The starting design was a 90-residue minibinder, modelled with its N-terminal loop and third helix against a killer toxin Kp4 domain-containing protein from Agaricomycetes.

Target sequence: MRSTVTIAACLAFVSLNASASPTTSTNCKGSSNCKNLSVASCDAAERTIVASNTYGTNGAKGNTGVCNGNCGIFVQGSNCAYSGQDLINAYSTLRAAGCQKCGSEVFDNGCEITINYVTGC

Starting design: GQSHQWNPANSIEGMSQAMINQYLPNNDPKEVAKIIMERVKKKASKKDLEIFIDYLEWQLDRAEEYKFDKKFIKVLKLLIKESKKELKKM

The two are predicted to dock like this:
Amino acid sequence: MRSTVTIAACLAFVSLNASASPTTSTNCKGSSNCKNLSVASCDAAERTIVASNTYGTNGAKGNTGVCNGNCGIFVQGSNCAYSGQDLINAYSTLRAAGCQKCGSEVFDNGCEITINYVTGC
Amino acid sequence: GQSHQWNPANSIEGMSQAMINQYLPNNDPKEVAKIIMERVKKKASKKDLEIFIDYLEWQLDRAEEYKFDKKFIKVLKLLIKESKKELKKM
Repeated sequence: MRSTVTIAACLAFVSLNASASPTTSTNCKGSSNCKNLSVASCDAAERTIVASNTYGTNGAKGNTGVCNGNCGIFVQGSNCAYSGQDLINAYSTLRAAGCQKCGSEVFDNGCEITINYVTGC
Repeated sequence: GQSHQWNPANSIEGMSQAMINQYLPNNDPKEVAKIIMERVKKKASKKDLEIFIDYLEWQLDRAEEYKFDKKFIKVLKLLIKESKKELKKM
């Protein structure tokens, strides 16, 4: 079976393909304790992400994400898993979207990659 | 010490999410909420419970906005209700 993705789709836009594409949305929401976060603490947490690791909620006890102080960068949802590179990309996306403290990248399957206040770090 | 890996077992909010993921597929939302609240009542200080309620309310707002699974939404609502009830006792 031949791939439905063409070389032209890589150069132009995937919008020319007939197949449905995954969608994500972003928001800068969080729990009220996010007002107490230091961005520097979140930046430090981001630096500890290992790009090749898998982070998730699918039985990965103790491997849901990273944290520094009270700032966590982690996966949410039922039976979700993402690479460390996905977490790094989400962090960058959220900061570029203007999220100063907390926020989430939400995927169409209900999974999320989130910056939020955490305890137990 | 500072941890780079976030371990859900070290927090009430993380523990509750892990228990939802473990139990909800095979159990009624009321039973899932009951099991979680039994653990929360045993472990949580007043401050832990306040943080937990704050976390749950944020989660509920998002779950309703993005139309997540109805059983999940029901568990969140039950946890908020029972946690607020428990907080009043403290």

In the loop, binder H4 and W6 made backbone hydrogen bonds with target strand residues C67 and G65, while the W6 ring lay against V66, F74 and V118. The third helix presented I51, D54, W58, D61, R62 and Y66 to a largely polar target surface including K29, S31, S32 and E112. All structures and binding outcomes here were computed, and none has been measured. Each design was made from, and compared with, the parent sequence, meaning the best one so far. Substitutions always refer to the binder.

I51S/R62T reduced predicted binding. In the third helix, I51 had rested against target Y117 and T119, and R62 had formed a salt bridge with target E112. The variant could not be placed reliably, so its contacts were unknown. The shorter side chains plausibly gave up hydrophobic contact and charge pairing, but either could have caused the loss, and neither was kept.

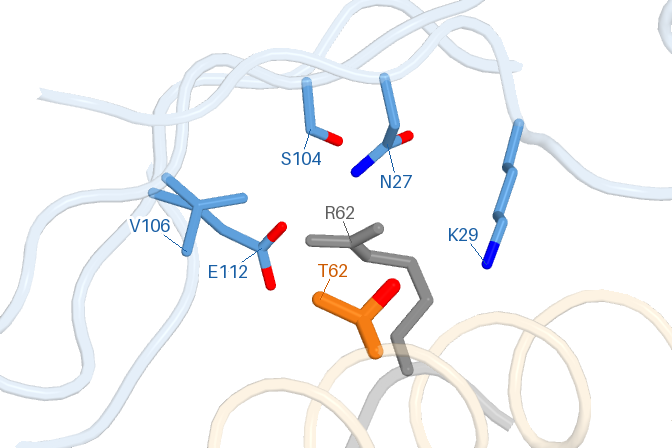
R62T near target N27, K29 and E112, with the old side chain gray, the new one orange and target residues blue. The close-ups each come from a single predicted structure, whose polar contacts are dashed; the text goes by what most predictions agree on, which may be fewer bonds.

With N10L/S11Y, computed binding went down. Binder loop residues N10 and S11 had sat against target G120 and T119, respectively. This design also lacked a dependable pose. Leucine and the much bulkier tyrosine may have crowded that close approach, and the parent sequence stayed as it was.

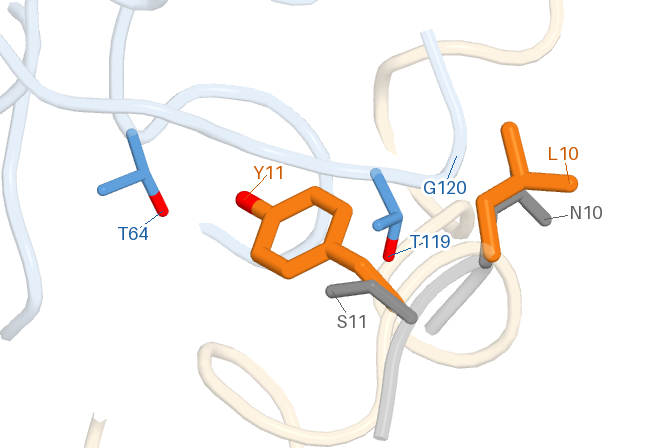
N10L/S11Y near target T119 and G120, with the variant laid onto the earlier design's pose.

F68R improved predicted binding. In the loop after the third helix, phenylalanine had simply leaned on target G110. Arginine kept that contact, hydrogen-bonded to the G110 backbone and formed a salt bridge with target E112. A long, positive side chain appeared to suit this acidic spot, and the design became the parent sequence.

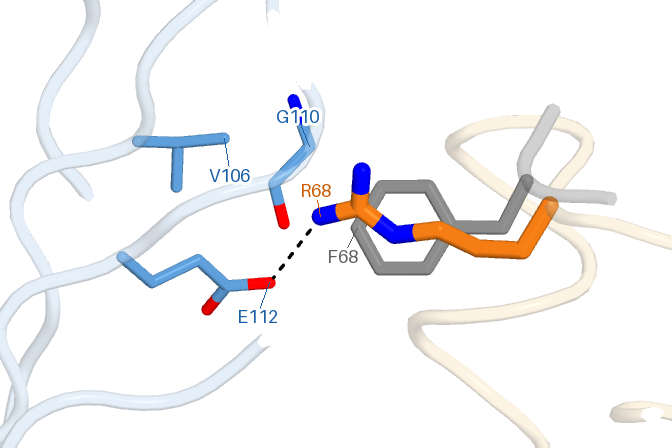
F68R beside target V106, G110 and E112.

Computed binding fell sharply with D54F/D61Y. On the third helix, D54 had hydrogen-bonded to target S31, S32 and N33, while D61 only grazed target K29 in this parent's model. No trustworthy pose emerged. Replacing acidic side chains with large rings probably suited this polar surface poorly, and both were discarded.

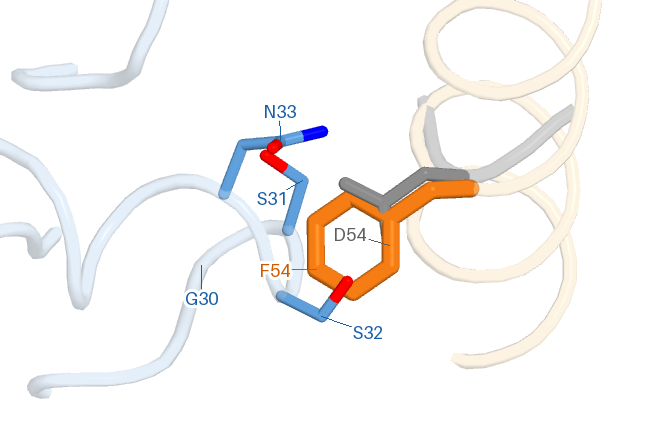
D54F near target S31, S32 and N33, with the variant laid onto the earlier design's pose.

H4Y/P8L lowered predicted binding. Binder Y4 still touched target T48 and hydrogen-bonded there, but lost the backbone pairing with C67. L8 took over the backbone bond to target G65 and the contacts with V66 and F74, all of which binder W6 lost. The loop seemed to have slipped along the strand into a less favorable alignment, and the pair was dropped.

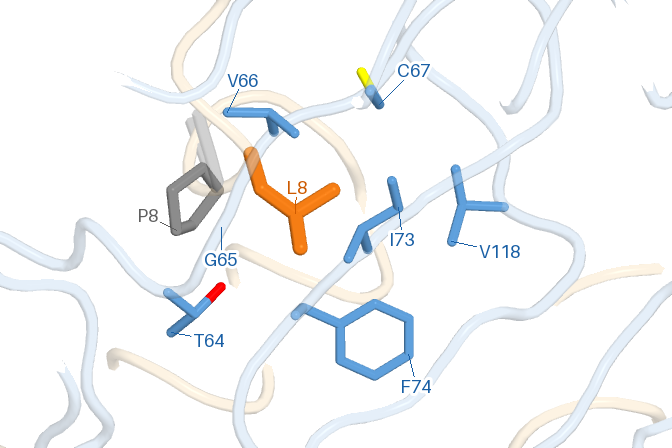
P8L against target G65, V66 and F74, with the old binder laid onto the new pose.

Predicted binding was greatly improved by Q2G/H4G. Q2 had made no lasting contact, whereas G2 formed backbone hydrogen bonds with target G69 and C121. G4 gave up histidine's contact with target T48 but stayed paired with C67. Glycine has no side chain and adopts backbone angles that other residues resist, which may have let the loop lie closer along the target. Both glycines entered the parent sequence.

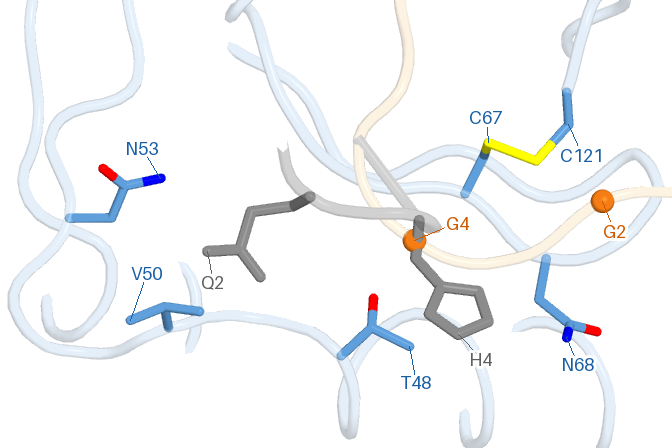
Q2G/H4G near target T48, C67 and C121.

G2Q/G4M sent computed binding down steeply. Restored Q2 only brushed target C121, and M4 leaned on target T48. Both positions lost their backbone hydrogen bonds, suggesting that side-chain contact with T48 was a poor substitute for strand pairing. The glycines stayed.

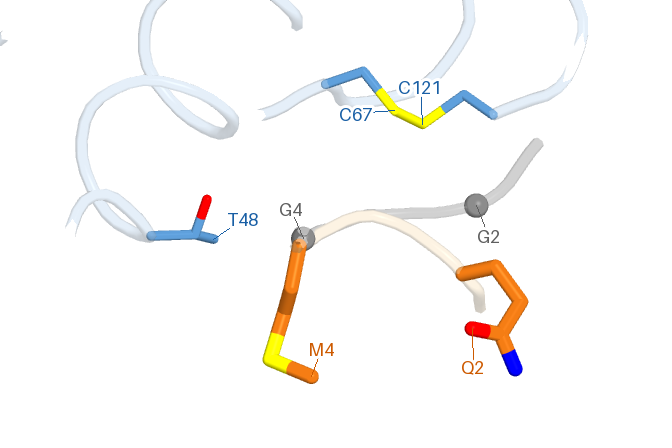
G2Q/G4M near target T48, C67 and C121.

With W6Y/R62M, computed binding went up. Y6 preserved the backbone bond to target G65 and the contacts with V66, C67, F74 and V118, though it lost tryptophan's hydrogen bond to T119. M62 exchanged arginine's bonds to target Q76 and E112 for contact with N27 and K29. With binder R68 already pairing with E112, the R62 charge may have been dispensable. Neither substitution could be credited alone, and both were carried forward.

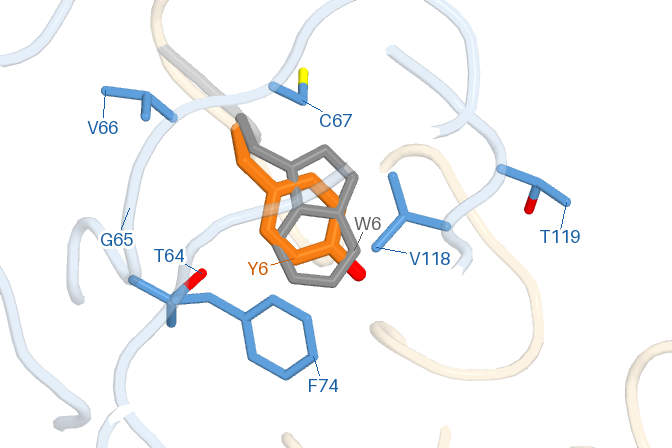
W6Y among target G65, V66, C67, F74 and V118.

G1M/D54L left predicted binding essentially unchanged. At the binder's tip, M1 made fuller contact with target G69. L54 touched target S32 but lost the hydrogen bonds to S31, S32 and N33. Those bonds were therefore not indispensable in this combination, and their loss alone was unlikely to explain the D54F/D61Y result. The parent sequence was retained.

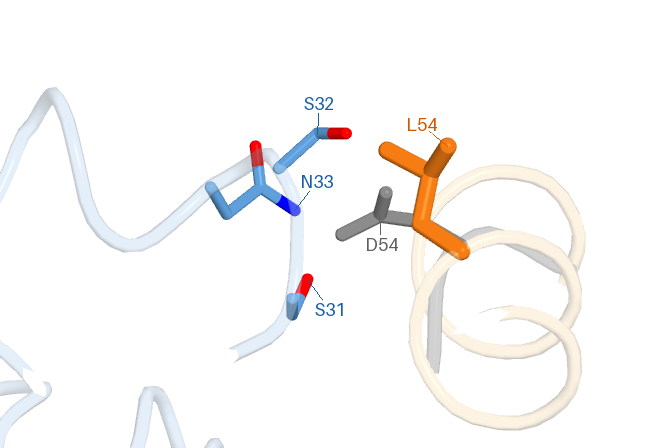
D54L beside target S31, S32 and N33.

Predicted binding was greatly reduced by G4K/Y6R. K4 lost the backbone bond to target C67 and found no stable partner. R6 merely skimmed C67 and C121, leaving the hydrophobic patch, where binder P8 now touched F74. Long, charged side chains seemed ill suited to this stretch, and neither was adopted.

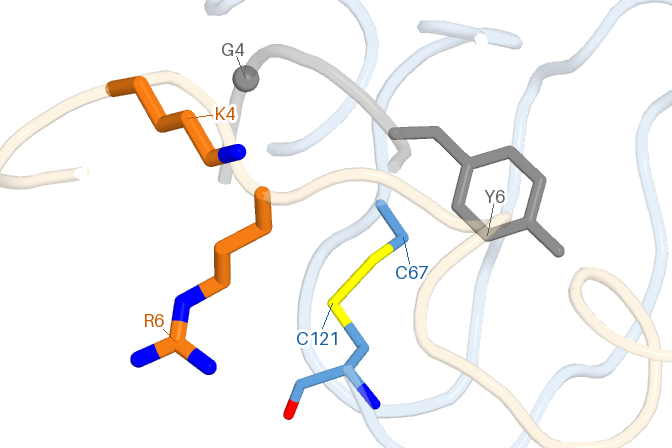
G4K/Y6R near target C67 and C121, with the old binder laid onto the new pose.

E13Q made no appreciable difference to computed binding. In the first helix, E13 had hydrogen-bonded to both the side chain and backbone of target T119, and glutamine kept the side-chain bond. The negative charge appeared unnecessary, but the parent sequence kept E13.

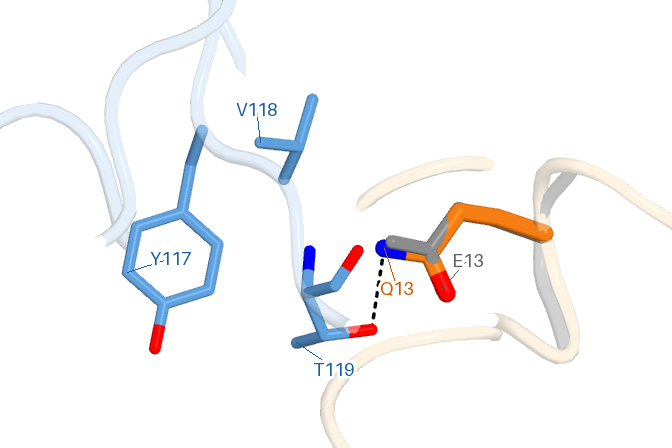
E13Q near target Y117, V118 and T119.

Predicted binding also held level with Y66F. Removing the hydroxyl from this third-helix residue cost a hydrogen bond to target N27, while the ring stayed against V106. The hydroxyl apparently added little, and the substitution was not taken up.

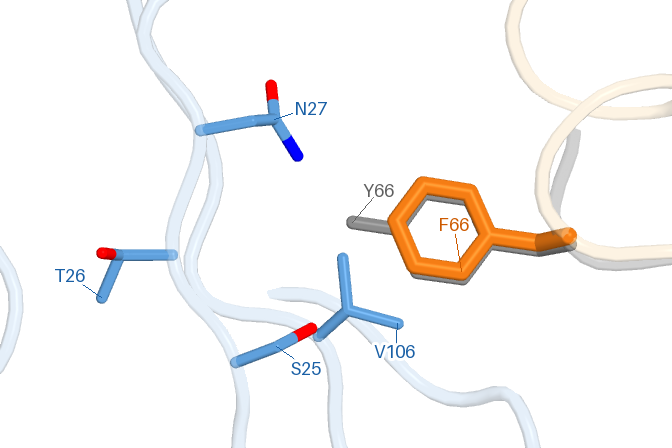
Y66F beside target N27 and V106.

For G1S/N21Q, computed binding stayed about the same. Serine, like glycine, only grazed target G69. In the first helix, the longer Q21 hydrogen-bonded to the backbone of target G77, which N21 had just skirted. This peripheral bond brought no evident gain, so the parent sequence stood.

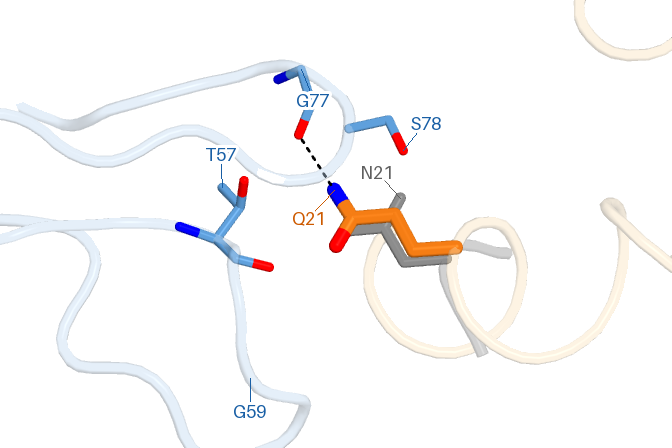
N21Q near target T57, G59 and G77.

G2N left predicted binding unchanged and was not kept. Asparagine preserved the backbone hydrogen bond to target G69, so position 2 did not strictly need glycine. Asparagine also tolerates unusual backbone angles, which might explain why it held a pairing that glutamine had not.

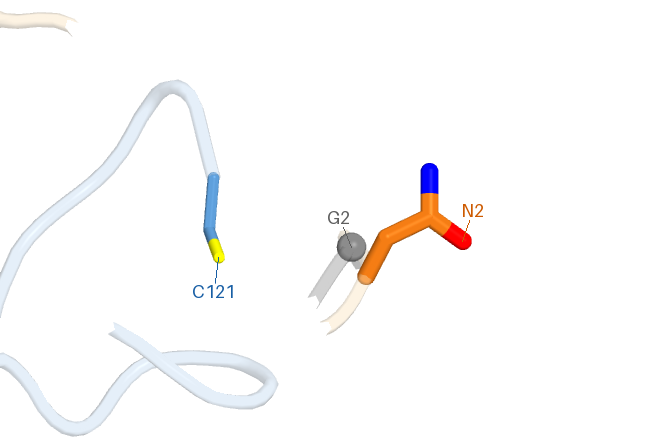
G2N beside target C121.

Computed binding was little altered by E13M/W58D. M13 traded hydrogen bonds with target T119 for contact with V118. W58 had covered target K29, G30, S31, T114 and N116; the much smaller aspartate still touched G30 and S31 and hydrogen-bonded to G30 and N116. New bonds from binder Q17 and Y55 to target Q76 may also have offset the lost ring. The pair was set aside.

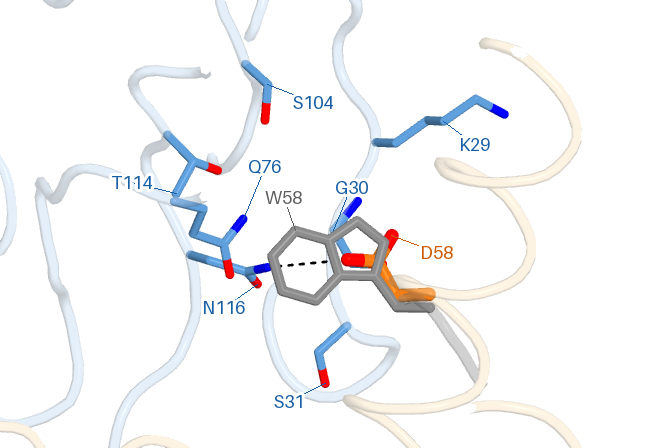
W58D near target G30, S31 and N116.

With I12M/Y55H, predicted binding was effectively unchanged. M12 came just within reach of target T119, where I12 had made no consistent contact. On the third helix, H55 settled against target Y117 and hydrogen-bonded to its backbone, while binder Q59 lost its bond to target Q76. These changes may have cancelled out, and neither substitution was retained.

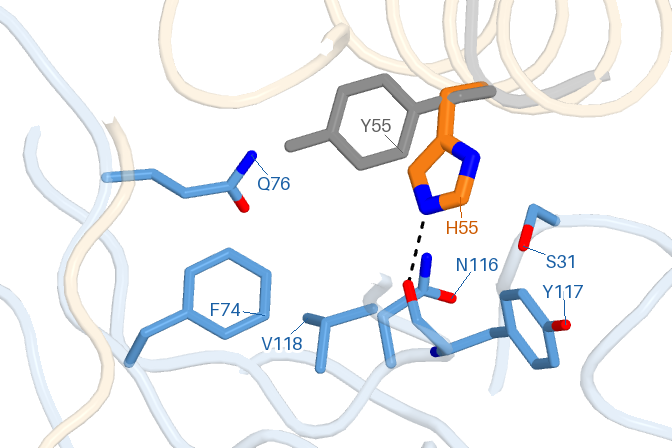
Y55H near target Q76, N116 and Y117.

Y6H/D61Q caused a large drop in computed binding. The smaller, more polar H6 lost the backbone bond to target G65 and scarcely reached the hydrophobic patch. Neutral Q61 lost the salt bridge that D61 made with target K29 in this parent. Either loss could have been responsible, and the parent sequence kept both residues.

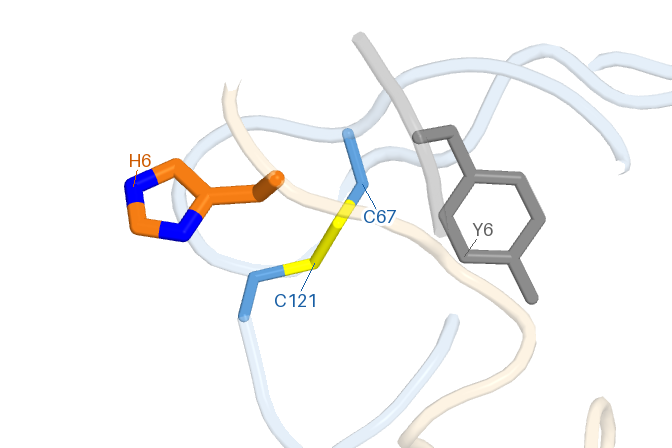
Y6H near target C67 and C121, with the old binder laid onto the new pose.

R68K kept predicted binding at about the parent's level. Lysine maintained the salt bridge with target E112 but lost the contacts with G110. This suggested that positive charge was the main contribution of position 68. Arginine remained in place.

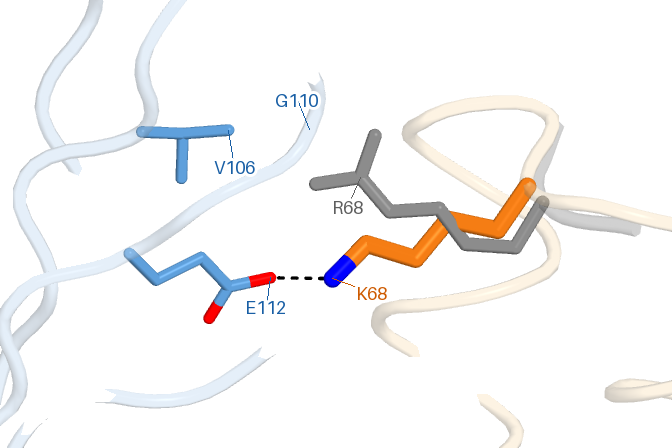
R68K beside target G110 and E112.

Computed binding went up with N10H/A18Q. H10 lay against target G120, as asparagine had, while Q18 in the first helix lost alanine's contact with target A60. Binder Q5 gained contact with target G62, and Q59 lost its bond to Q76. These contacts did not clearly explain the gain. Both substitutions were carried forward.

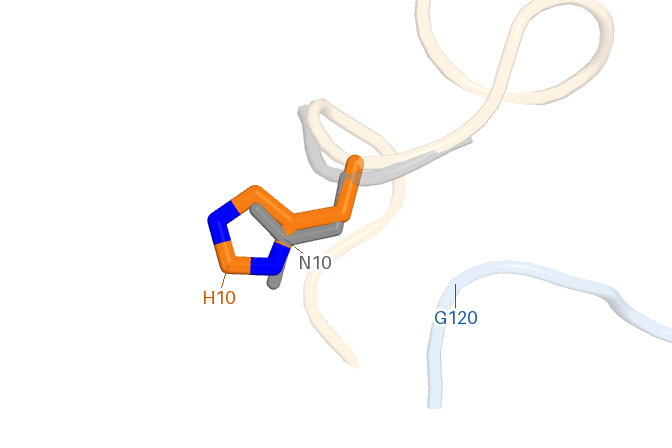
N10H beside target G120.

That design was the best overall. It carried Q2G/H4G/W6Y/N10H/A18Q/R62M/F68R, had a confidently modelled interface, and was predicted to bind far better than the starting design.

Final design: GGSGQYNPAHSIEGMSQQMINQYLPNNDPKEVAKIIMERVKKKASKKDLEIFIDYLEWQLDMAEEYKRDKKFIKVLKLLIKESKKELKKM

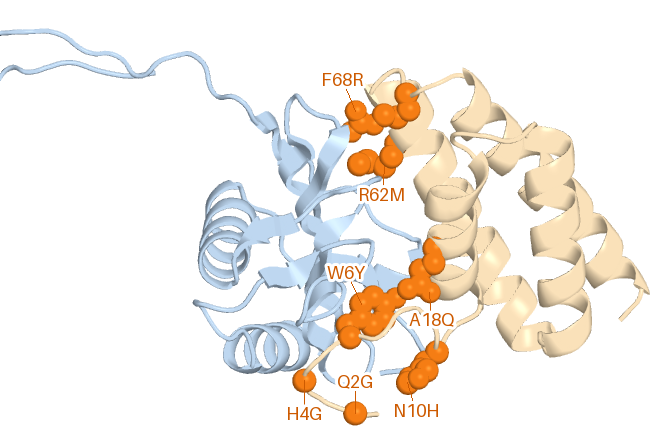
The final complex, with the target pale blue, the binder pale orange and side chains that differ from the start as orange spheres.

Above all, the predictions favored a binder loop that paired its backbone with target G65, C67 and G69. That meant glycine at binder position 4, glycine or asparagine at 2, and a large aromatic residue at 6 against target V66, F74 and V118, with tyrosine in the best design. Designs that disturbed this pairing, with tyrosine, methionine or lysine at 4, leucine at 8, or arginine or histidine at 6, all had lower predicted binding, although each of these came with a second substitution.

At the other end of the interface, the predictions favored arginine or lysine at binder 68 facing target E112. They accepted methionine at 62 and either tyrosine or phenylalanine at 66 against target V106. With less certainty, they supported keeping aspartate at 61 near target K29, isoleucine at 51 against Y117 and a small residue at 11 beside T119, and avoiding aromatic rings at 54 and 61 together. Binder positions 1, 13, 21, 55 and 58 tolerated the replacements tried, and new contacts there brought no predicted gain.